The target is the Verruc_Plancto-restricted protein from unclassified Verrucomicrobiota, possibly a single domain of it.

Target sequence: MQKIGFAEALDSIIAADPRYQRDGYVFLRDALDFTTKQQKKVKGVSVRHVTGPELLEGVRQYAIKEFGPMVMTVFDSWGIHSCEDIGNIVFNLIGAGVFGKTEQDSIEDFKNVYDFQEAFVKPFAPERRATAKSRAQSPAPKPAGSSAK

Starting minibinder sequence: EAYIIISERDFNIEGKPYRAAMIYNPKLPPKAIGFILEDEDGKKYYWNGQISFLDFMEKLKEEQ

A model of the two together, with the target as the first chain:
């Protein structure tokens, strides 16, 4: 079967599961590519399958490369708040035929792997002082703002 | 006429403080996301997603 275009696959995915933005799916595709290339550099051979934890570590590295200290802000805007959300996106891509799956792939591999605050906020914080949590009620994006000028 | 999602964050990169806001602009290729960064001197920088953020910061350092 000829693989349908990525944009068409995303249309179907989002119609069935509107939790995540298109750019989150694009990011995951690119993160898998990054992970595969990183593992080739380390192992000296091409990698045919990346495990859930390996992909999550690749996501961690790639997100920081792409967005630096703003990763959580970007991920929040895409609906991604935890490693489990990344797993949901991965399995949506598997279900659409975009990602391959083995019998050992399980959504459970994406639960309780790392905490987003530890991964994406702490490395850029000055130190062990109060976190941004104490002022986290900042003005989040507003739906009404979409009626832009 | 893009709408803007602004979420402020203060951070340090290599000891230098910055303040950044995320913006959303659907007219921005290849991604609709950008950041407006302000350094300690009030100078502003615009990241539009055409290169990785780390590469962008390296270019800013080279311009110093």

All structures and binding effects described here are computer predictions, not measurements.

## Design 1: S7G, L54T

If we introduce S7G and L54T, what we see is tighter predicted binding. In the binder's helix, Leu54 rests against the target's Lys65 and shares a backbone hydrogen bond with it. Thr54 keeps that bond and trades the packing for a further hydrogen bond to the Lys65 backbone, which suits its small, hydroxyl-bearing side chain. Position 7, in the first strand, only grazes the target's Met70 and Thr73 as either serine or glycine. The binder shifts, and its Arg9 leaves Met70. The added bond may explain the gain, though neither swap is tested alone. Both are carried forward.

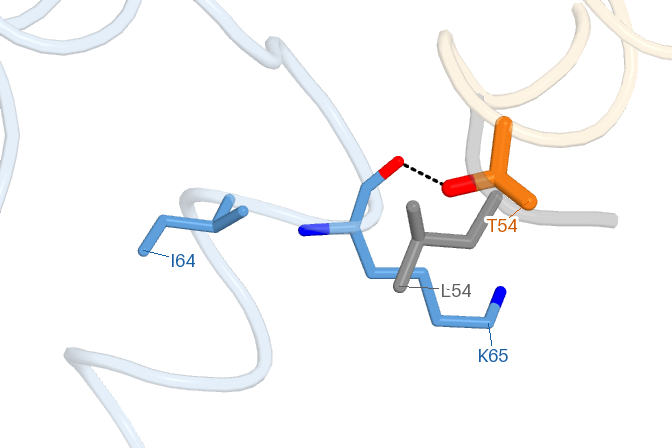
L54T beside the target's Ile64 and Lys65, with the old side chain in gray, the new one in orange and target residues in blue. These views use one predicted model apiece and draw its polar contacts as dashes; a bond that most other predictions lack is treated as absent in the text.

## Design 2: E8R, M22L, F53M

If E8R, M22L and F53M go ahead, the running best is predicted to remain the better binder by far. The new design has no reliable placement on the target. The binder's Glu8 has no lasting contact to lose, but its Met22, in the second strand, lies against the target's Thr73 and Val74. Its helix residue Phe53 covers the target's Phe67, Gly68 and Pro69 and makes backbone hydrogen bonds with Lys65 and Glu66. Disturbing both packing sites probably costs too much.

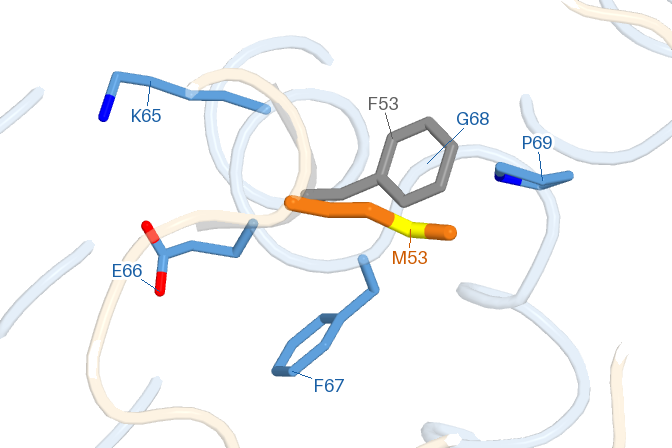
F53M beside target residues Lys65 through Pro69.

## Design 3: M22S

Where M22S is made, the binder's predicted affinity slips. Its position on the target also becomes uncertain. Serine is short and polar, and probably cannot replace the long, flexible side chain that the binder's Met22 lays over the target's Thr73 and Val74. Methionine stays.

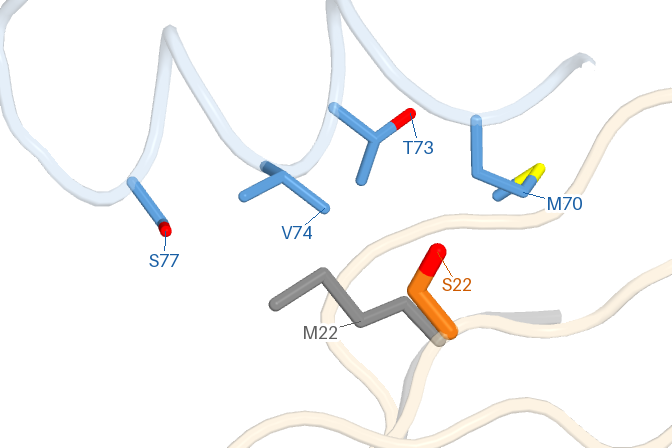
M22S near the target's Met70, Thr73, Val74 and Ser77.

## Design 4: I13Y

If I13Y is tested, it is predicted to come out ahead of the running best. Neither isoleucine nor tyrosine at this position in the binder's first strand holds a lasting contact with the target. The binder settles differently, but the contacts do not explain the gain. Tyr13 is carried forward.

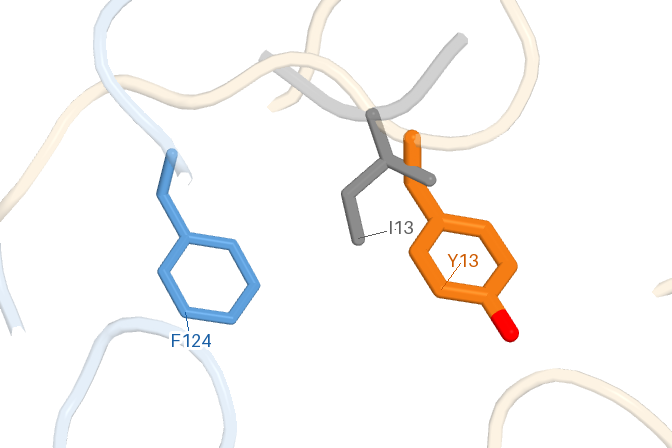
I13Y near the target's Phe124.

## Design 5: R9F

R9F is expected to weaken binding. In the running best, the binder's Arg9 hydrogen-bonds to the backbone of the target's Pro69 and lies against Pro69 and Val121. Phe9 keeps only the Pro69 packing. As the binder moves, its Trp47 reaches the target's Met70, but its Ala20 leaves Met70, and its Met22 and Phe35 both leave Val74. The bulky ring may unseat the binder from this hydrophobic patch, and the swap is dropped.

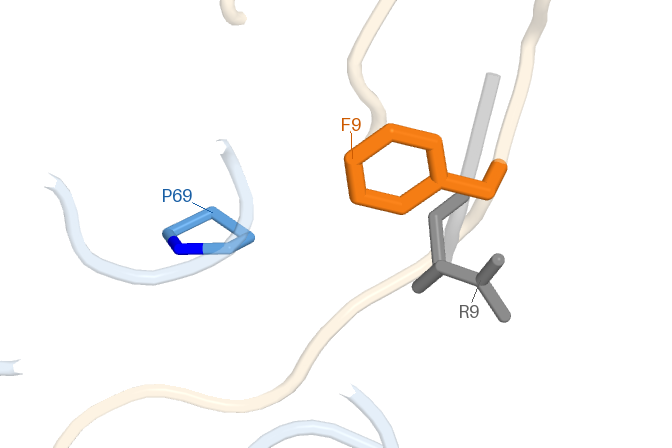
R9F beside the target's Pro69, with the old binder laid onto the new pose.

## Design 6: D10E, K31Y

If we introduce D10E and K31Y, what we see is looser predicted binding. The binder's Asp10, in the first strand, forms a salt bridge with the target's Arg135. Glu10 has the same charge and a longer reach, yet loses the bridge and only brushes the target's Phe124 and Pro126. In a binder loop, Tyr31 gives up the faint contact of Lys31 with the target's Asp23. The binder's Arg9 regains the target's Met70, which apparently does not compensate. The lost bridge is a plausible cause, and neither swap is kept.

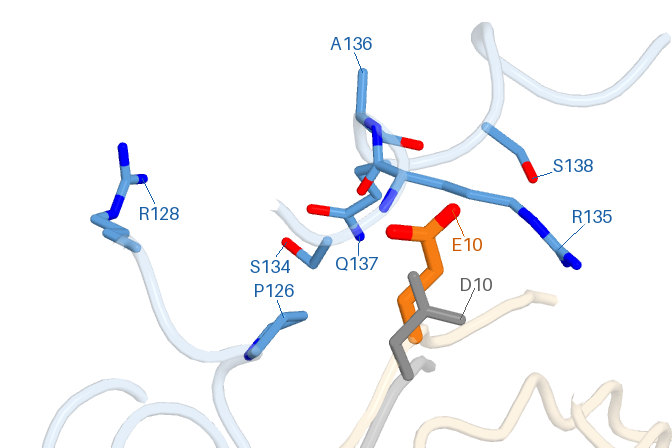
D10E near the target's Pro126, Arg128 and Arg135.

## Design 7: R9I, N25D, L60V

If R9I, N25D and L60V go ahead, the running best is expected to stay the better binder. Like Phe9, the binder's Ile9 retains only the packing against the target's Pro69. Binder positions 25, in a loop, and 60, in the helix, make no lasting contact before or after. The binder repositions so that its Met22 gains the target's Met70, while its Phe35 loses Val74 and its Ser52 loses Lys65. The separation of Phe35 from Val74 echoes design 5 and may contribute to the decline.

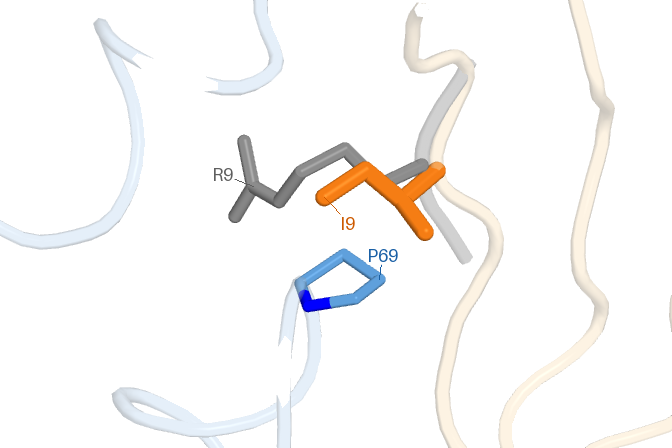
R9I beside the target's Pro69, with the old binder laid onto the new pose.

## Design 8: P26K

Where P26K is made, predicted affinity is roughly preserved. This binder loop position has no persistent target contact as proline or lysine, so the added charge finds no partner, even though the binder moves. The running best keeps Pro26.

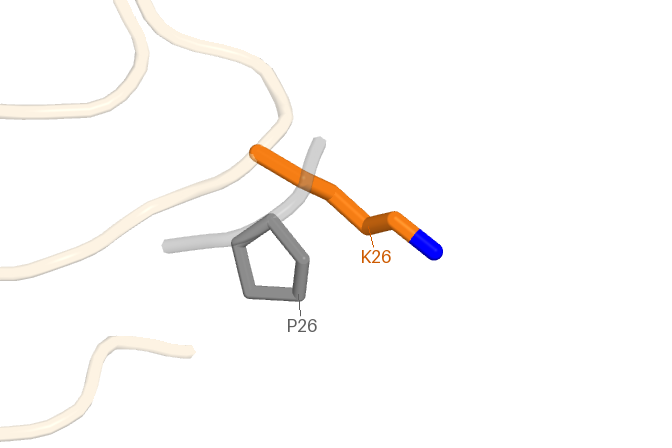
P26K, with no target residue close enough to be drawn.

## Design 9: D10A, A20E, K31R

If D10A, A20E and K31R are tested, the design is predicted to come out far behind the running best. The binder's Ala10 cannot form the salt bridge with the target's Arg135 and only skims Pro126. In the binder's second strand, Glu20 still meets the target's Met70, but sets a charge against a hydrophobic side chain where alanine sat. The binder's Arg31 adds only faint contacts with the target's Phe67 and Trp78 to the one with Asp23. The arrangement changes, and the lost bridge and the poorly placed charge may both count against it.

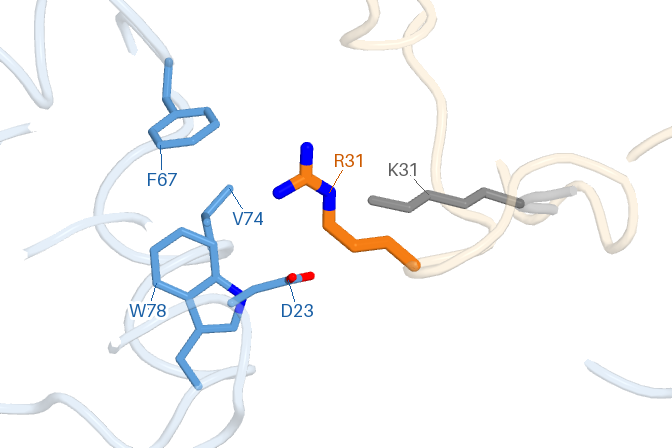
K31R near the target's Asp23, Phe67, Val74 and Trp78, with the old binder laid onto the new pose.

## Design 10: I6T, D10Y, A20G

Together, I6T, D10Y and A20G are expected to weaken binding. The binder's Tyr10 also forfeits the bridge to the target's Arg135, leaving a light touch on Pro126. Without alanine's methyl group, the binder's Gly20 hardly reaches the target's Met70, while position 6 stays marginally in contact with Thr73. After a shift, the binder's Gly7 backbone and Arg9 hydrogen-bond to the target's Thr73, and Arg9 meets Met72. These gains seem not to repay the losses, and the swaps are discarded.

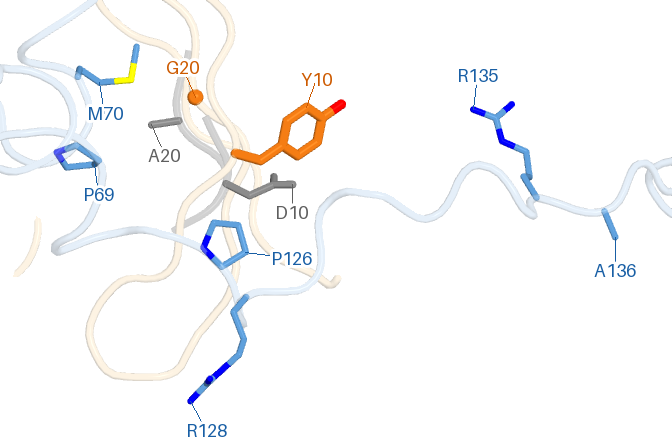
D10Y and A20G near the target's Pro69, Met70, Pro126 and Arg135.

## Design 11: R9E, D10P, M22L

If we introduce R9E, D10P and M22L, what we see is much looser predicted binding. No dependable complex emerges. In the binder, Glu9 reverses the charge of the residue lying against the target's Pro69, and Pro10 removes the partner of the target's Arg135 and may distort the strand. Leu22 puts a branched side chain where methionine meets the target's Thr73 and Val74. Any of these could be responsible.

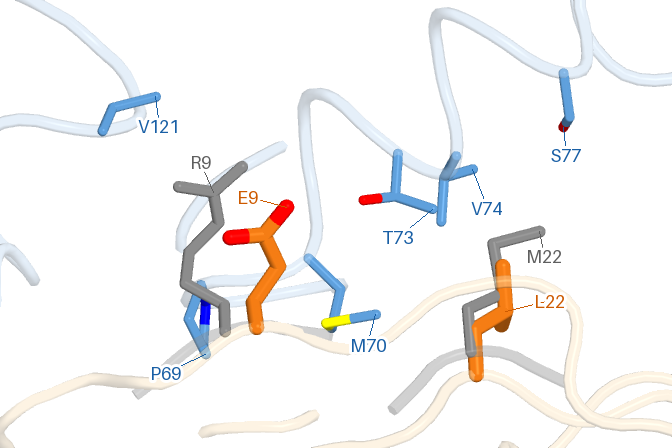
R9E and M22L near the target's Pro69, Met70, Thr73, Val74 and Val121.

## Design 12: R9V, R19Y, G49S

If R9V, R19Y and G49S go ahead, the running best is predicted to be outperformed. The binder's Val9 keeps only the packing against the target's Pro69, just as Phe9 and Ile9 do, so arginine's hydrogen bond is evidently dispensable here. In the binder's second strand, Tyr19 ends a slight contact between Arg19 and the target's Arg135, while Ser49, in a loop, begins to graze the target's Phe67. The binder also moves. The smaller valine may fit more easily, or removing a positive charge near Arg135 may help, but the effects cannot be separated. All three swaps are carried forward.

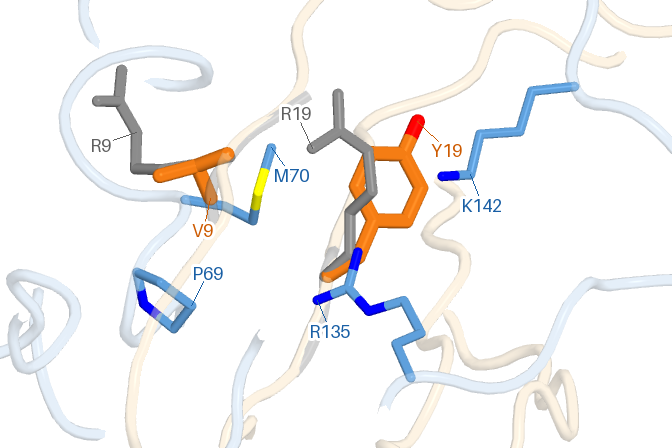
R9V and R19Y near the target's Pro69, Met70, Arg135 and Lys142, with the old binder laid onto the new pose.

## Design 13: Y3K, I5M

Where Y3K and I5M are made, predicted affinity falls sharply. Near the binder's N-terminus, Tyr3 and Ile5 lightly touch the target's Pro143 and Lys142, respectively. Both contacts vanish and the binder shifts, but such slight contacts do not explain so large a drop. Neither swap is kept.

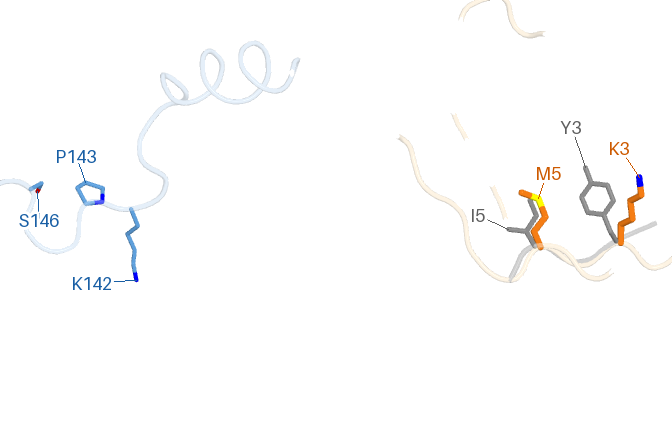
I5M and Y3K near the target's Lys142, Pro143 and Ser146.

## Design 14: N12D, F35I, F53I

If N12D, F35I and F53I are tested, the design is predicted to finish far behind the running best. It cannot be placed with confidence. In the running best, the binder's Asn12 shares a backbone hydrogen bond with the target's Phe124 and rests on Pro126. Its Phe35, in the third strand, spans the target's Phe67, Met70 and Val74, and its Phe53 covers Phe67 through Pro69. Smaller, branched isoleucines probably cannot reproduce these broad ring contacts, although no single swap can be blamed.

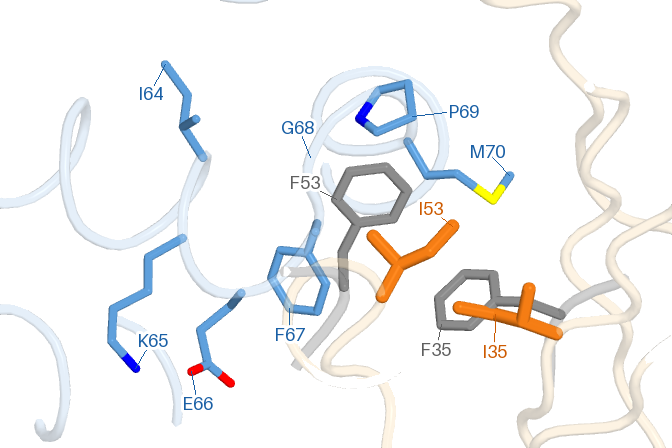
F53I and F35I beside target residues Ile64 through Met70.

## Design 15: F35W, E40D, S52F, F53M

F35W, E40D, S52F and F53M are expected to weaken binding greatly. Again, no trustworthy placement is found. The binder's Glu40 sits in a loop without lasting target contact, but the other swaps reshape the central interface. Trp35 and Phe52 add bulk where the binder meets the target's Met70 and Glu66, respectively, and Met53 removes the ring lying over the target's Phe67. Crowding and lost aromatic packing are both plausible causes.

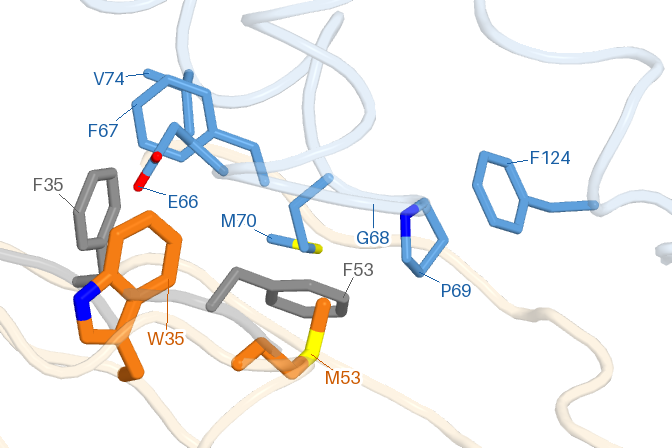
F53M and F35W near the target's Phe67, Pro69, Met70 and Val74.

## Design 16: K44W

If we introduce K44W, what we see is essentially steady predicted binding. Lys44, in the binder's fourth strand, has no regular partner, whereas Trp44 lies against the target's Ala140 and Pro141 in an altered arrangement. These residues are near the target's C-terminus, which may be too mobile to reward extra packing. The swap is not adopted.

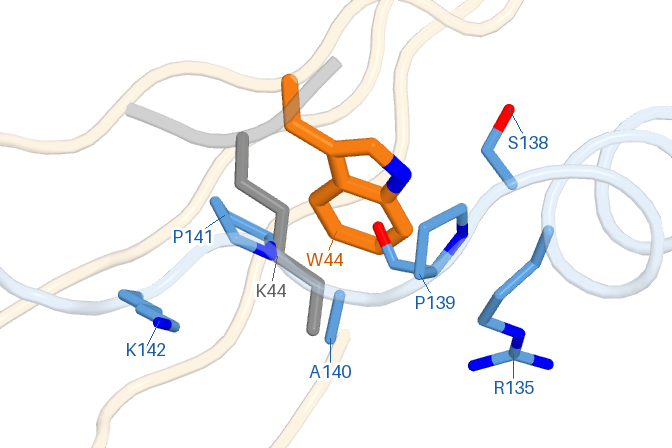
K44W beside target residues Ser138 through Lys142.

## Design 17: L28A, I33L, G34N

If L28A, I33L and G34N go ahead, the running best is expected to be overtaken. In a binder loop, Ile33 rests on the target's Trp78. As the binder resettles, Leu33 contacts the target's Phe67 and Val74 instead, and its different branching may suit this hydrophobic patch better. Binder positions 28 and 34 have no lasting target contact in either form, though they could alter the loop's shape. All three swaps are carried forward.

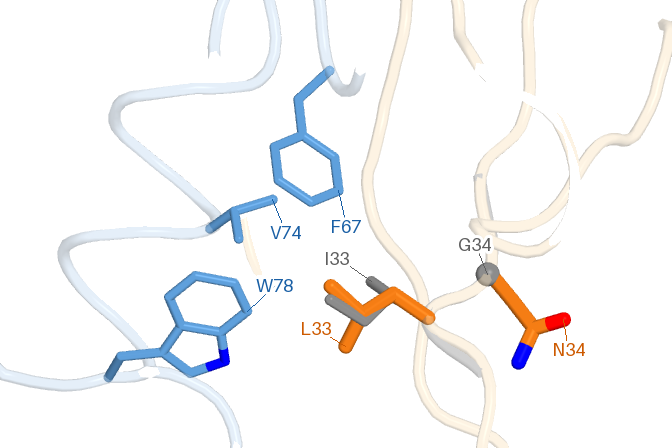
I33L and G34N near the target's Phe67, Val74 and Trp78, with the old binder laid onto the new pose.

## Design 18: N12D, P30S, D41N, L60V

Where N12D, P30S, D41N and L60V are made, predicted affinity climbs. The binder's Asp12 keeps asparagine's backbone bond to the target's Phe124 and its packing against Pro126. It adds a hydrogen bond to the backbone of the target's Glu127 and a salt bridge with Arg129, at the price of lying near the like charge of Glu127. Binder positions 30, 41 and 60 form no lasting contacts, and the binder's Phe35 loses the target's Phe67. Asp12 is the likeliest contributor, though it is not isolated, and its presence here points to the phenylalanine swaps as the trouble in design 14. All four swaps are carried forward.

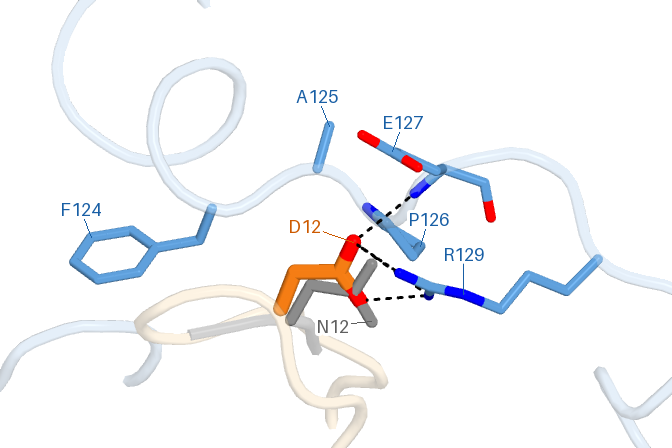
N12D beside the target's Phe124, Pro126, Glu127 and Arg129.

## Design 19: D10W, P17S

If D10W and P17S are tested, the design is predicted to come out about level with the running best. By now the binder's Asp10 no longer pairs with the target's Arg135 and only brushes Phe124 and Pro126, so Trp10, which still skims Pro126, has little to disrupt. In the binder's second strand, Ser17 loses proline's faint contact with the target's Arg129. The bridge from the binder's Asp12 to Arg129 also disappears, suggesting that it is not essential. Neither swap is adopted.

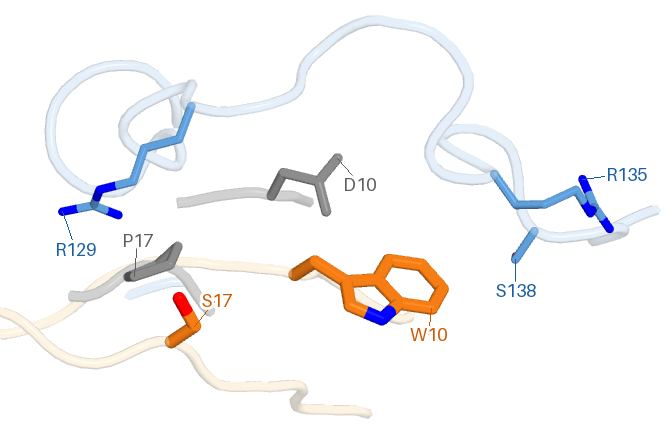
D10W and P17S near the target's Arg129, Arg135 and Ser138.

## The final design

Design 18 is the best overall, with a confidently modelled interface and far better predicted binding than the starting binder.

Final sequence: EAYIIIGEVDFDYEGKPYYAAMIYNPKAPSKALNFILEDENGKKYYWNSQISFTDFMEKVKEEQ

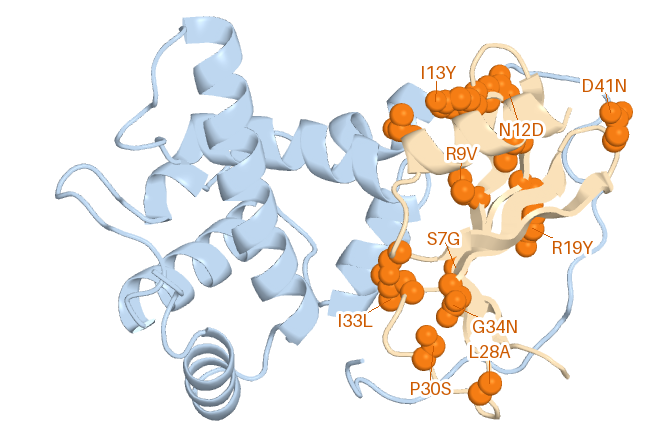
The final complex, with the target in pale blue, the binder in pale orange and side chains that differ from the start as orange spheres.

## What the target wants from a binder

The predictions favor hydrophobic cover over the target's Phe67, Pro69, Met70, Thr73 and Val74. In the binder, Phe53 lies across Phe67 through Pro69, Phe35 across Met70 and Val74, Met22 on Thr73 and Leu33 on Val74. The small Ala20 meets Met70, and the compact Val9 joins Phe11 against Pro69, with Phe11 also reaching Phe124.

Polar contacts flank this patch. The binder's Phe53 and Thr54 make backbone hydrogen bonds to the target's Lys65, Phe53 also bonds to Glu66, and the small Ser52 rests on Glu66. On the other side, the binder's Asp12 engages the target's Phe124 through Arg129. The binder's Asp10 appears to matter only while it pairs with the target's Arg135. The predictions also favor Tyr13 in the binder, for reasons the contacts do not reveal.

In the binder, the predictions argue against serine at 22 and phenylalanine at 9, each tested alone. Combined swaps also caution against replacing Phe35 or Phe53, putting glutamate or glycine at 20, or changing Tyr3 and Ile5 together. Extra packing against the target's Ala140 and Pro141 brings no predicted benefit.